# Side-chain requirements for a minibinder against an alpha/beta fold hydrolase

A binder that covers a mixed surface must bury nonpolar side chains without stranding the polar groups beside them. The target here, an alpha/beta fold hydrolase from Pseudomonadota, poses this problem: its site combines hydrophobic helical faces with loops that present hydroxyls, charges and exposed backbone. All structures and binding effects described below come from computation, and none has been measured.

Target sequence: MEGIGRSLVAAGHKTNYHEAGQGEALFLLHGSGPGVSGWSNWARSMPAFSDKWRVIVPDIAGFGFTELKDDVKYDIKLWVAHLVDIMDALDIDQASFVGNSFGGALAIGLAVFAPERVKRLVLLGTPAGEFVQTAGLRGAWEYEPSLDNMRELMALFPLIRP

Starting design, a minibinder of 71 residues in two helices: SREELIEELKELFDEANEVLEIMMKIERKLTDEWDELSEDEKNMLSFRYIQANKEFMKIRQRIIETAKKMQ

Predicted starting complex, target first:
Amino acid sequence: MEGIGRSLVAAGHKTNYHEAGQGEALFLLHGSGPGVSGWSNWARSMPAFSDKWRVIVPDIAGFGFTELKDDVKYDIKLWVAHLVDIMDALDIDQASFVGNSFGGALAIGLAVFAPERVKRLVLLGTPAGEFVQTAGLRGAWEYEPSLDNMRELMALFPLIRP
Amino acid sequence: SREELIEELKELFDEANEVLEIMMKIERKLTDEWDELSEDEKNMLSFRYIQANKEFMKIRQRIIETAKKMQ
Repeated sequence: MEGIGRSLVAAGHKTNYHEAGQGEALFLLHGSGPGVSGWSNWARSMPAFSDKWRVIVPDIAGFGFTELKDDVKYDIKLWVAHLVDIMDALDIDQASFVGNSFGGALAIGLAVFAPERVKRLVLLGTPAGEFVQTAGLRGAWEYEPSLDNMRELMALFPLIRP
Repeated sequence: SREELIEELKELFDEANEVLEIMMKIERKLTDEWDELSEDEKNMLSFRYIQANKEFMKIRQRIIETAKKMQ
């Protein structure tokens, strides 16, 4: 089960995440889609960052292997609170964020609702992994940027500082 | 002003939240009921998801453009 990493509780959700490397904290935020997880979006990209950063790849609440609760209304404000709670649980005061598609909107939401927690933002303009028409057969959608493609995309979207 | 841009972003978040709610409901149905859905139902739900995602991506682009004005 490659998509299952470590676990913590954040915003009342049993939260799945992956962690690698040491140094300043860098969050890699996945996009949306049935079966999408931090692992499906970022596993191949993590080595490009983990030699210099403490890389955190969460499954956002309601996605991947993090809890989905029937009695919760999921919106950007809740997802920002979830990310802040992950930071608190990991003893991270401030972090930089790379956001893919949906994750990009959440990164900007973090800068709006919790600007003191955000050091830098990198926003991807190209959506992670296109929805394959038959992807629902397996319930998984994948984002697979190459290492070179990631560096090019990061250069196209300047960092947004709070 | 920065305050005007923040308020614009919050309005765009509200628009995004409406579309994201639809997308999550479809994801939940596909995940929870996959084995019980006909192929026609799977295709219809997948198509609706794709259309909602296109709307979300338009809103996301507006969020990014507004956020860039704050740099």

Mutations always refer to the binder. Each variant is built on, and compared with, the best design so far, called the reference.

## 1. M57E

M57E is predicted to stabilize the complex. On helix 2, Met57 only grazes the target's Pro127, whereas Glu57 hydrogen-bonds to its Ser101. A polar partner for this serine plausibly outweighs the binder's accompanying losses, the Arg60 bond to the Ser101 backbone and the Trp34 contact with Gly136. Glu57 enters the reference.

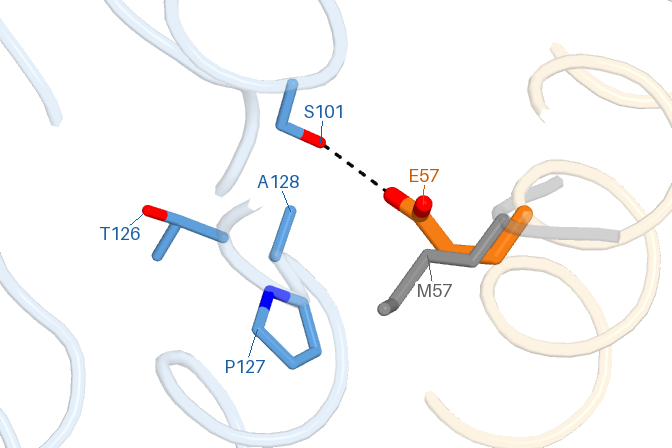
M57E near target Ser101 and Pro127, with the old side chain in gray, the new in orange and target residues in blue. Here and below, any dashes link polar atoms that lie close in one sampled model; some don't hold up in repeat predictions, and the text doesn't count them.

## 2. L20D

The L20D variant is predicted to bind far more weakly. Leu20, on helix 1, rests against the target's Ile76, Trp79 and Phe102. Aspartate yields no reliable model of the complex, probably because a charge is costly to bury in such nonpolar surroundings. Leucine stays.

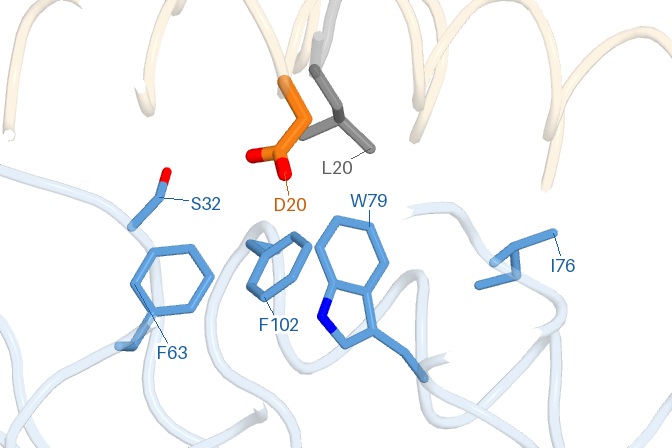
L20D with target Ile76, Trp79 and Phe102.

## 3. K10E

With K10E, the binder is predicted to bind more tightly. Lys10, early in helix 1, touches the target's Val112 and Phe113, while Glu10 keeps only Phe113. The binder's Leu9 also loses Ile108 and Val112, and its Leu20 loses Ile76, so the contacts do not explain the gain. Glu10 is carried forward.

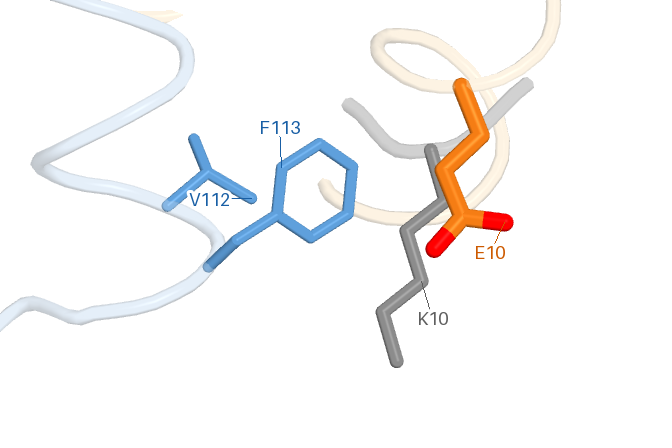
K10E beside target Val112 and Phe113.

## 4. F13L

F13L is predicted to destabilize the complex greatly. Phe13 of helix 1 lies against the target's Ile76, Ile108, Gly109 and Phe113. Leucine trades Ile108 and Gly109 for Val112, and the binder's Leu9, Glu10 and Asn17 gain contacts nearby. In this background, the smaller side chain may fill the hollow over Gly109 too poorly. Phe13 is retained.

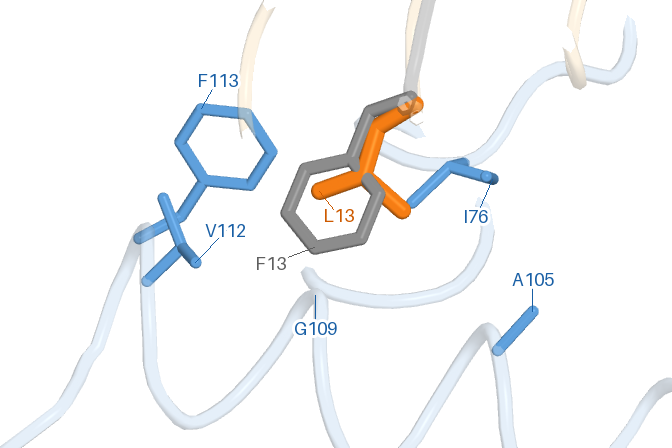
F13L near target Ile76, Gly109 and Phe113, with the old binder laid onto the new pose.

## 5. F56Y

Much weaker binding is predicted for F56Y. Phe56, on helix 2, meets the target's Phe102, but no dependable pose emerges with tyrosine. The added hydroxyl may lack room or a hydrogen-bonding partner, although the cause remains uncertain. The reference is unchanged.

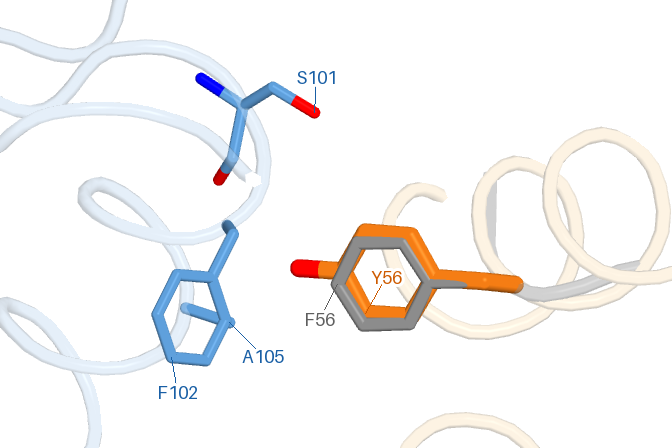
F56Y near target Ser101, Phe102 and Ala105, with the variant laid onto the earlier design's pose.

## 6. Y49W

Y49W is predicted to stabilize the complex. Tyr49 of helix 2 hydrogen-bonds to the target's Ser32 and Gly33 backbone and leans on Gly33 and Pro34. Tryptophan gives up those bonds and instead lies against Ser32, Gly33 and Trp141. Its broader ring appears to be worth more here than the tyrosine hydroxyl. Trp49 joins the reference.

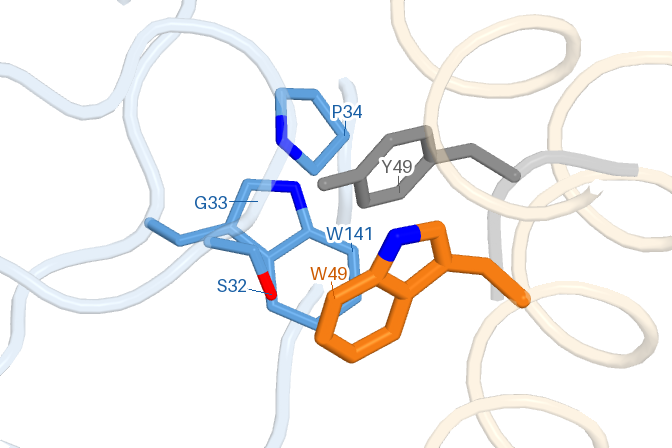
Y49W with target Ser32, Gly33, Pro34 and Trp141.

## 7. E27M/W49Y/I64K

The E27M/W49Y/I64K variant is predicted to bind far more weakly. On helix 1, Met27 abandons the glutamate's hydrogen bond to the target's Gly33 backbone and touches Phe63 instead. Tyr49 bonds to the Ser32 backbone but loses Trp141. On helix 2, Lys64 keeps Leu123, loses Ile108 and forms a salt bridge with the target's Glu130.

The binder shifts, and its Arg28 reaches the Lys69 backbone. The new polar contacts evidently do not compensate, though the loss cannot be assigned to one mutation. None is kept.

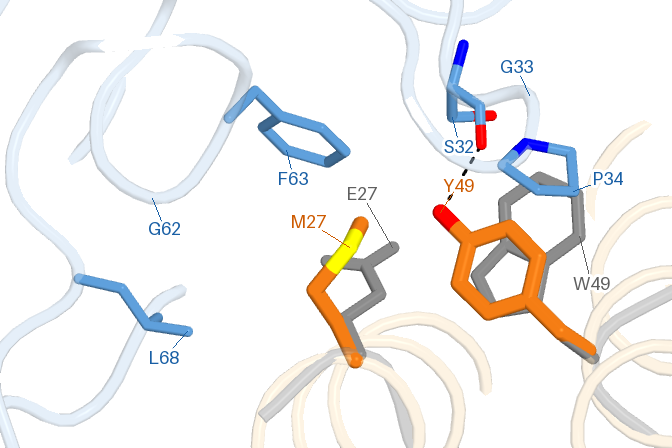
W49Y and E27M near target Ser32, Gly33, Pro34 and Phe63, with the old binder laid onto the new pose.

## 8. R48E

R48E leaves predicted binding essentially unchanged. Neither side chain at this helix 2 position makes lasting contact with the target, which probably explains why a charge reversal is tolerated. Contacts gained elsewhere, including a salt bridge from binder Lys68 to target Glu142, bring no net benefit. Arg48 remains.

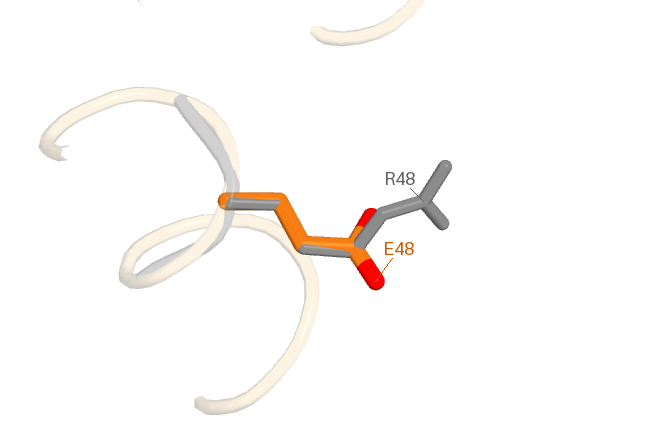
R48E, with the old binder laid onto the new pose and no target residue close enough to draw.

## 9. A16E/L30P/R60K

Together, A16E/L30P/R60K are predicted to destabilize the complex severely. On helix 1, Glu16 brushes the target's Ala105 where alanine brushed Ile76, and Pro30 loses the leucine's contact with Pro34. On helix 2, Lys60 bonds to the Ser101 backbone in place of the arginine's bonds to Leu124 and Gly125. The binder moves, and its Trp49 leaves Ser32 and Gly33. Proline may distort the helix, but its effect is not isolated. All three are discarded.

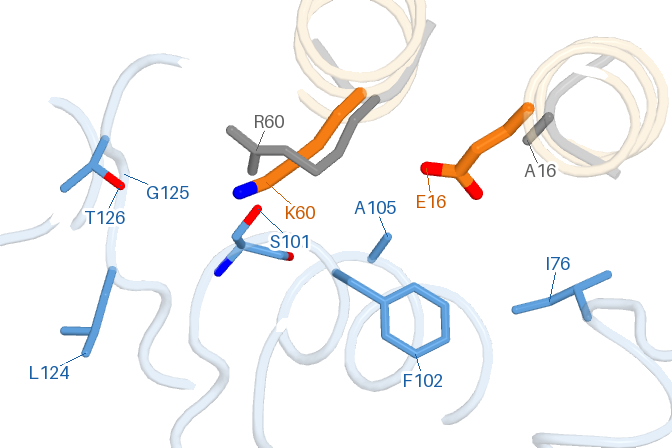
R60K and A16E with target Ile76, Ser101, Ala105, Leu124 and Gly125.

## 10. F13L

Now tested alongside Trp49, F13L is again predicted to bind far more weakly. Leucine holds the target's Ile76 and Phe113 but releases Ile108 and Gly109. The pose changes, separating binder Leu20 from Trp79, Met24 from Phe63 and Trp49 from Ser32, despite gains near Ile76 and Val112. Shrinking this side chain alone seems to disturb distant packing. The reference keeps Phe13.

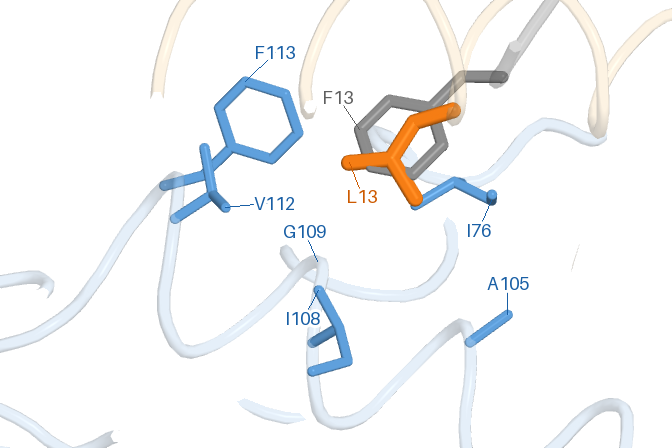
F13L among target Ile76, Ile108, Gly109 and Phe113.

## 11. L20R

A large destabilization is predicted for L20R. Arginine preserves the leucine's contacts with the target's Trp79 and Phe102 and adds Phe63, but the binder is displaced and its Met24 loses Phe63 and Trp79. With aspartate also disfavored, this aromatic patch appears to resist charge of either sign. Leu20 stays.

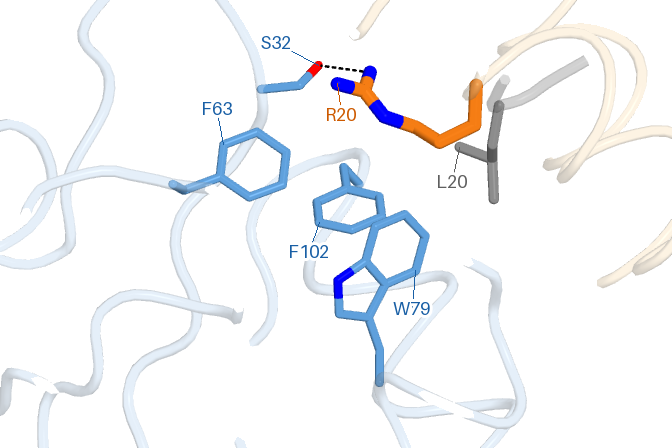
L20R against target Phe63, Trp79 and Phe102.

## 12. I63D

The I63D variant is predicted to bind more weakly. Ile63, late in helix 2, sits against the target's Ile108, whereas aspartate only skims Ala105 and Ile108. The binder shifts, its Leu9 gaining Ile108 and Val112 while Trp49 loses Ser32. A short carboxylate is presumably poor cover for this hydrophobic surface, and it is not adopted.

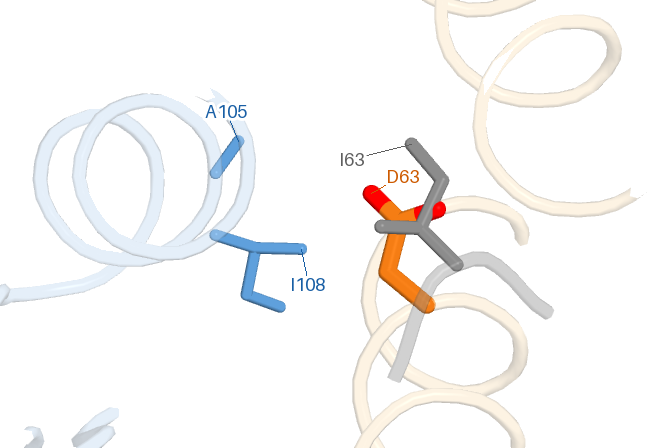
I63D beside target Ala105 and Ile108.

## 13. E57N

E57N is predicted to destabilize the complex. The glutamate's hydrogen bond to target Ser101 dwindles to a marginal contact with the shorter, neutral asparagine. Since methionine also lacks this bond and fares worse than glutamate, the reach or charge of the carboxylate probably matters. Glu57 is retained.

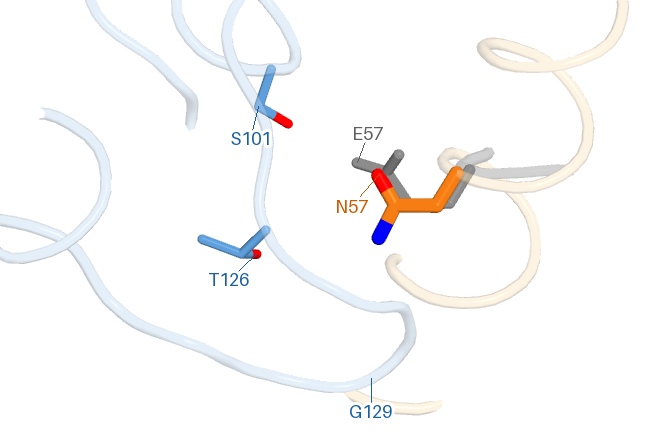
E57N near target Ser101, Thr126 and Gly129.

## 14. N17D/R62K/A67V

Weaker binding is predicted for N17D/R62K/A67V. On helix 1, Asp17 preserves the asparagine's hydrogen bond to the target's Ile76 backbone but brings a negative charge close to Asp75. On helix 2, position 62 stays clear of the target, and Val67 touches Ile108 less than alanine does. The pose also shifts. Repulsion or the bulkier valine could contribute, but this variant cannot separate them. The reference stands.

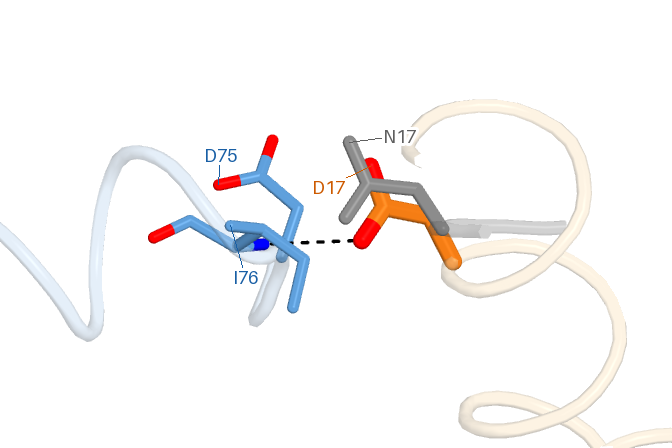
N17D with target Asp75 and Ile76.

## 15. A16L/W34L/W49Y

A16L/W34L/W49Y is predicted to destabilize the complex greatly. Leu16 makes only glancing contact with the target's Ile76 and Ala105, little more than alanine does. Leu34, late in helix 1, loses the tryptophan's contacts with Ala135 and Gly136. Tyr49 leaves Ser32 and Gly33, keeping Trp141 and adding Phe131. Removing both large rings plausibly costs packing, though their shares are unknown. The mutations are dropped.

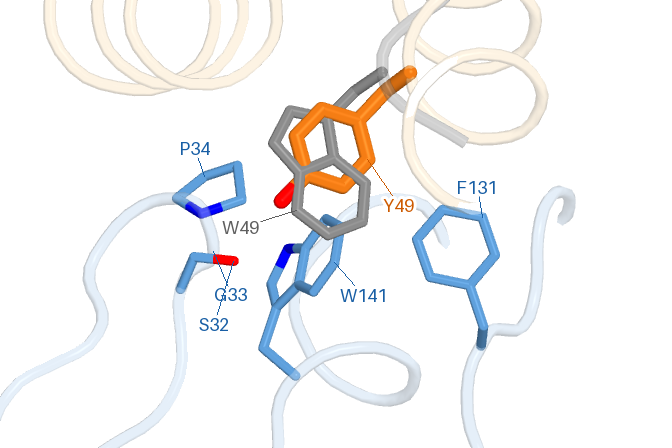
W49Y with target Ser32, Gly33, Phe131 and Trp141.

## 16. F13L/N17D/R60Y

The F13L/N17D/R60Y variant is predicted to bind more tightly. Leu13 loses the target's Gly109 but keeps Ile76, Phe113 and, this time, Ile108. Asp17 maintains the bond to the Ile76 backbone, still close to Asp75. Tyr60 retains the arginine's Ser101 contact and Leu124 backbone bond, gives up Gly125 and adds packing against Gly104. The binder resettles, bringing its Leu9 onto Ile108 and Val112 and its Glu10 onto Val112.

F13L is strongly disfavored alone, and N17D has appeared in a disfavored combination. Tyr60 may support a pose that accommodates them, but it is not tested alone, so the gain belongs to the set. All three enter the reference.

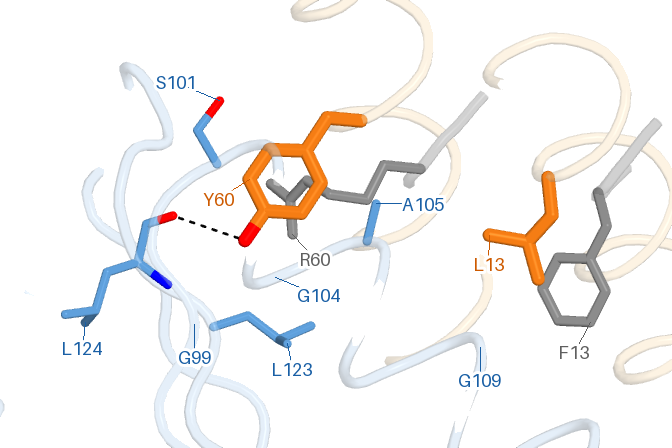
R60Y and F13L with target Ser101, Gly104, Gly109 and Leu124.

## 17. L20M/I63F/K68E

For L20M/I63F/K68E, the prediction is much weaker binding. Met20 adds the target's Ser32 to the leucine's Trp79 and Phe102, Phe63 of the binder adds Ala105 to the isoleucine's Ile108, and position 68 on helix 2 has no stable contact before or after. The binder shifts, however, separating its Glu10 from Phe113 and Leu13 from Ile108, and breaking its Glu21 salt bridge to Lys73. The new side chains may pry the interface out of register, although none can be singled out. The reference is kept.

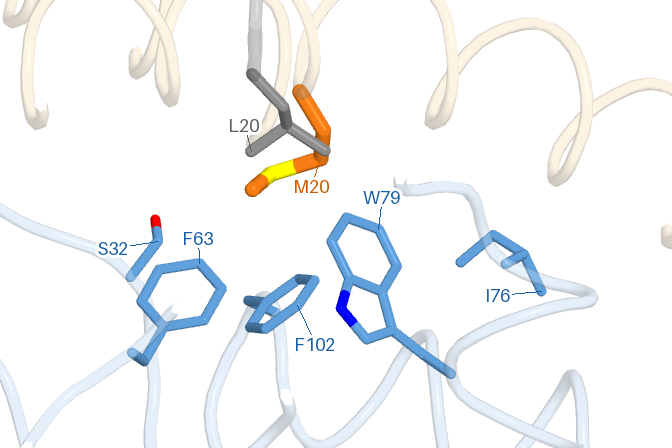
L20M with target Ser32, Trp79 and Phe102.

## What the target asks of a binder

The best design is variant 16, carrying K10E/F13L/N17D/Y49W/M57E/R60Y. It has a confidently modelled interface and is predicted to bind far more tightly than the starting design.

Final sequence: SREELIEELEELLDEADEVLEIMMKIERKLTDEWDELSEDEKNMLSFRWIQANKEFEKIYQRIIETAKKMQ

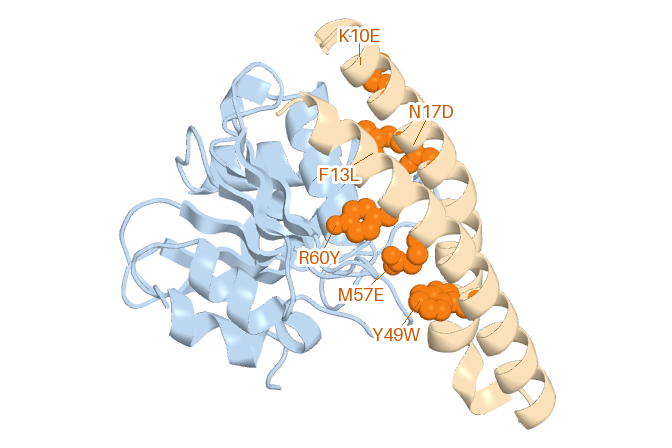
The final complex, with the target in pale blue, the binder in pale orange and side chains that differ from the start as orange spheres.

The predictions favor a nonpolar core: binder Leu20 against target Trp79 and Phe102, Phe56 against Phe102 and Ala105, and Ile63 against Ile108. Leu9, Met24 and Ile64 extend this surface, though their individual contributions are untested. Position 13 needs a hydrophobic side chain facing Ile76 and Phe113, with leucine favored only in the company of Asp17 and Tyr60. At position 49, by the target's Gly33 loop, tryptophan is preferred to tyrosine.

The favored polar groups mostly have specific partners. Binder Glu57 reaches target Ser101, while Asp17, Glu27 and Tyr60 bond to the backbone of Ile76, Gly33 and Leu124, respectively. Glu10 is also preferred, for reasons the contacts leave open.

The predictions argue against charge at position 20, aspartate at 63, a hydroxyl on the ring at 56, asparagine at 57 and F13L on its own. They also caution against judging a mutation by the contacts it adds, since these can accompany a shift that costs packing elsewhere.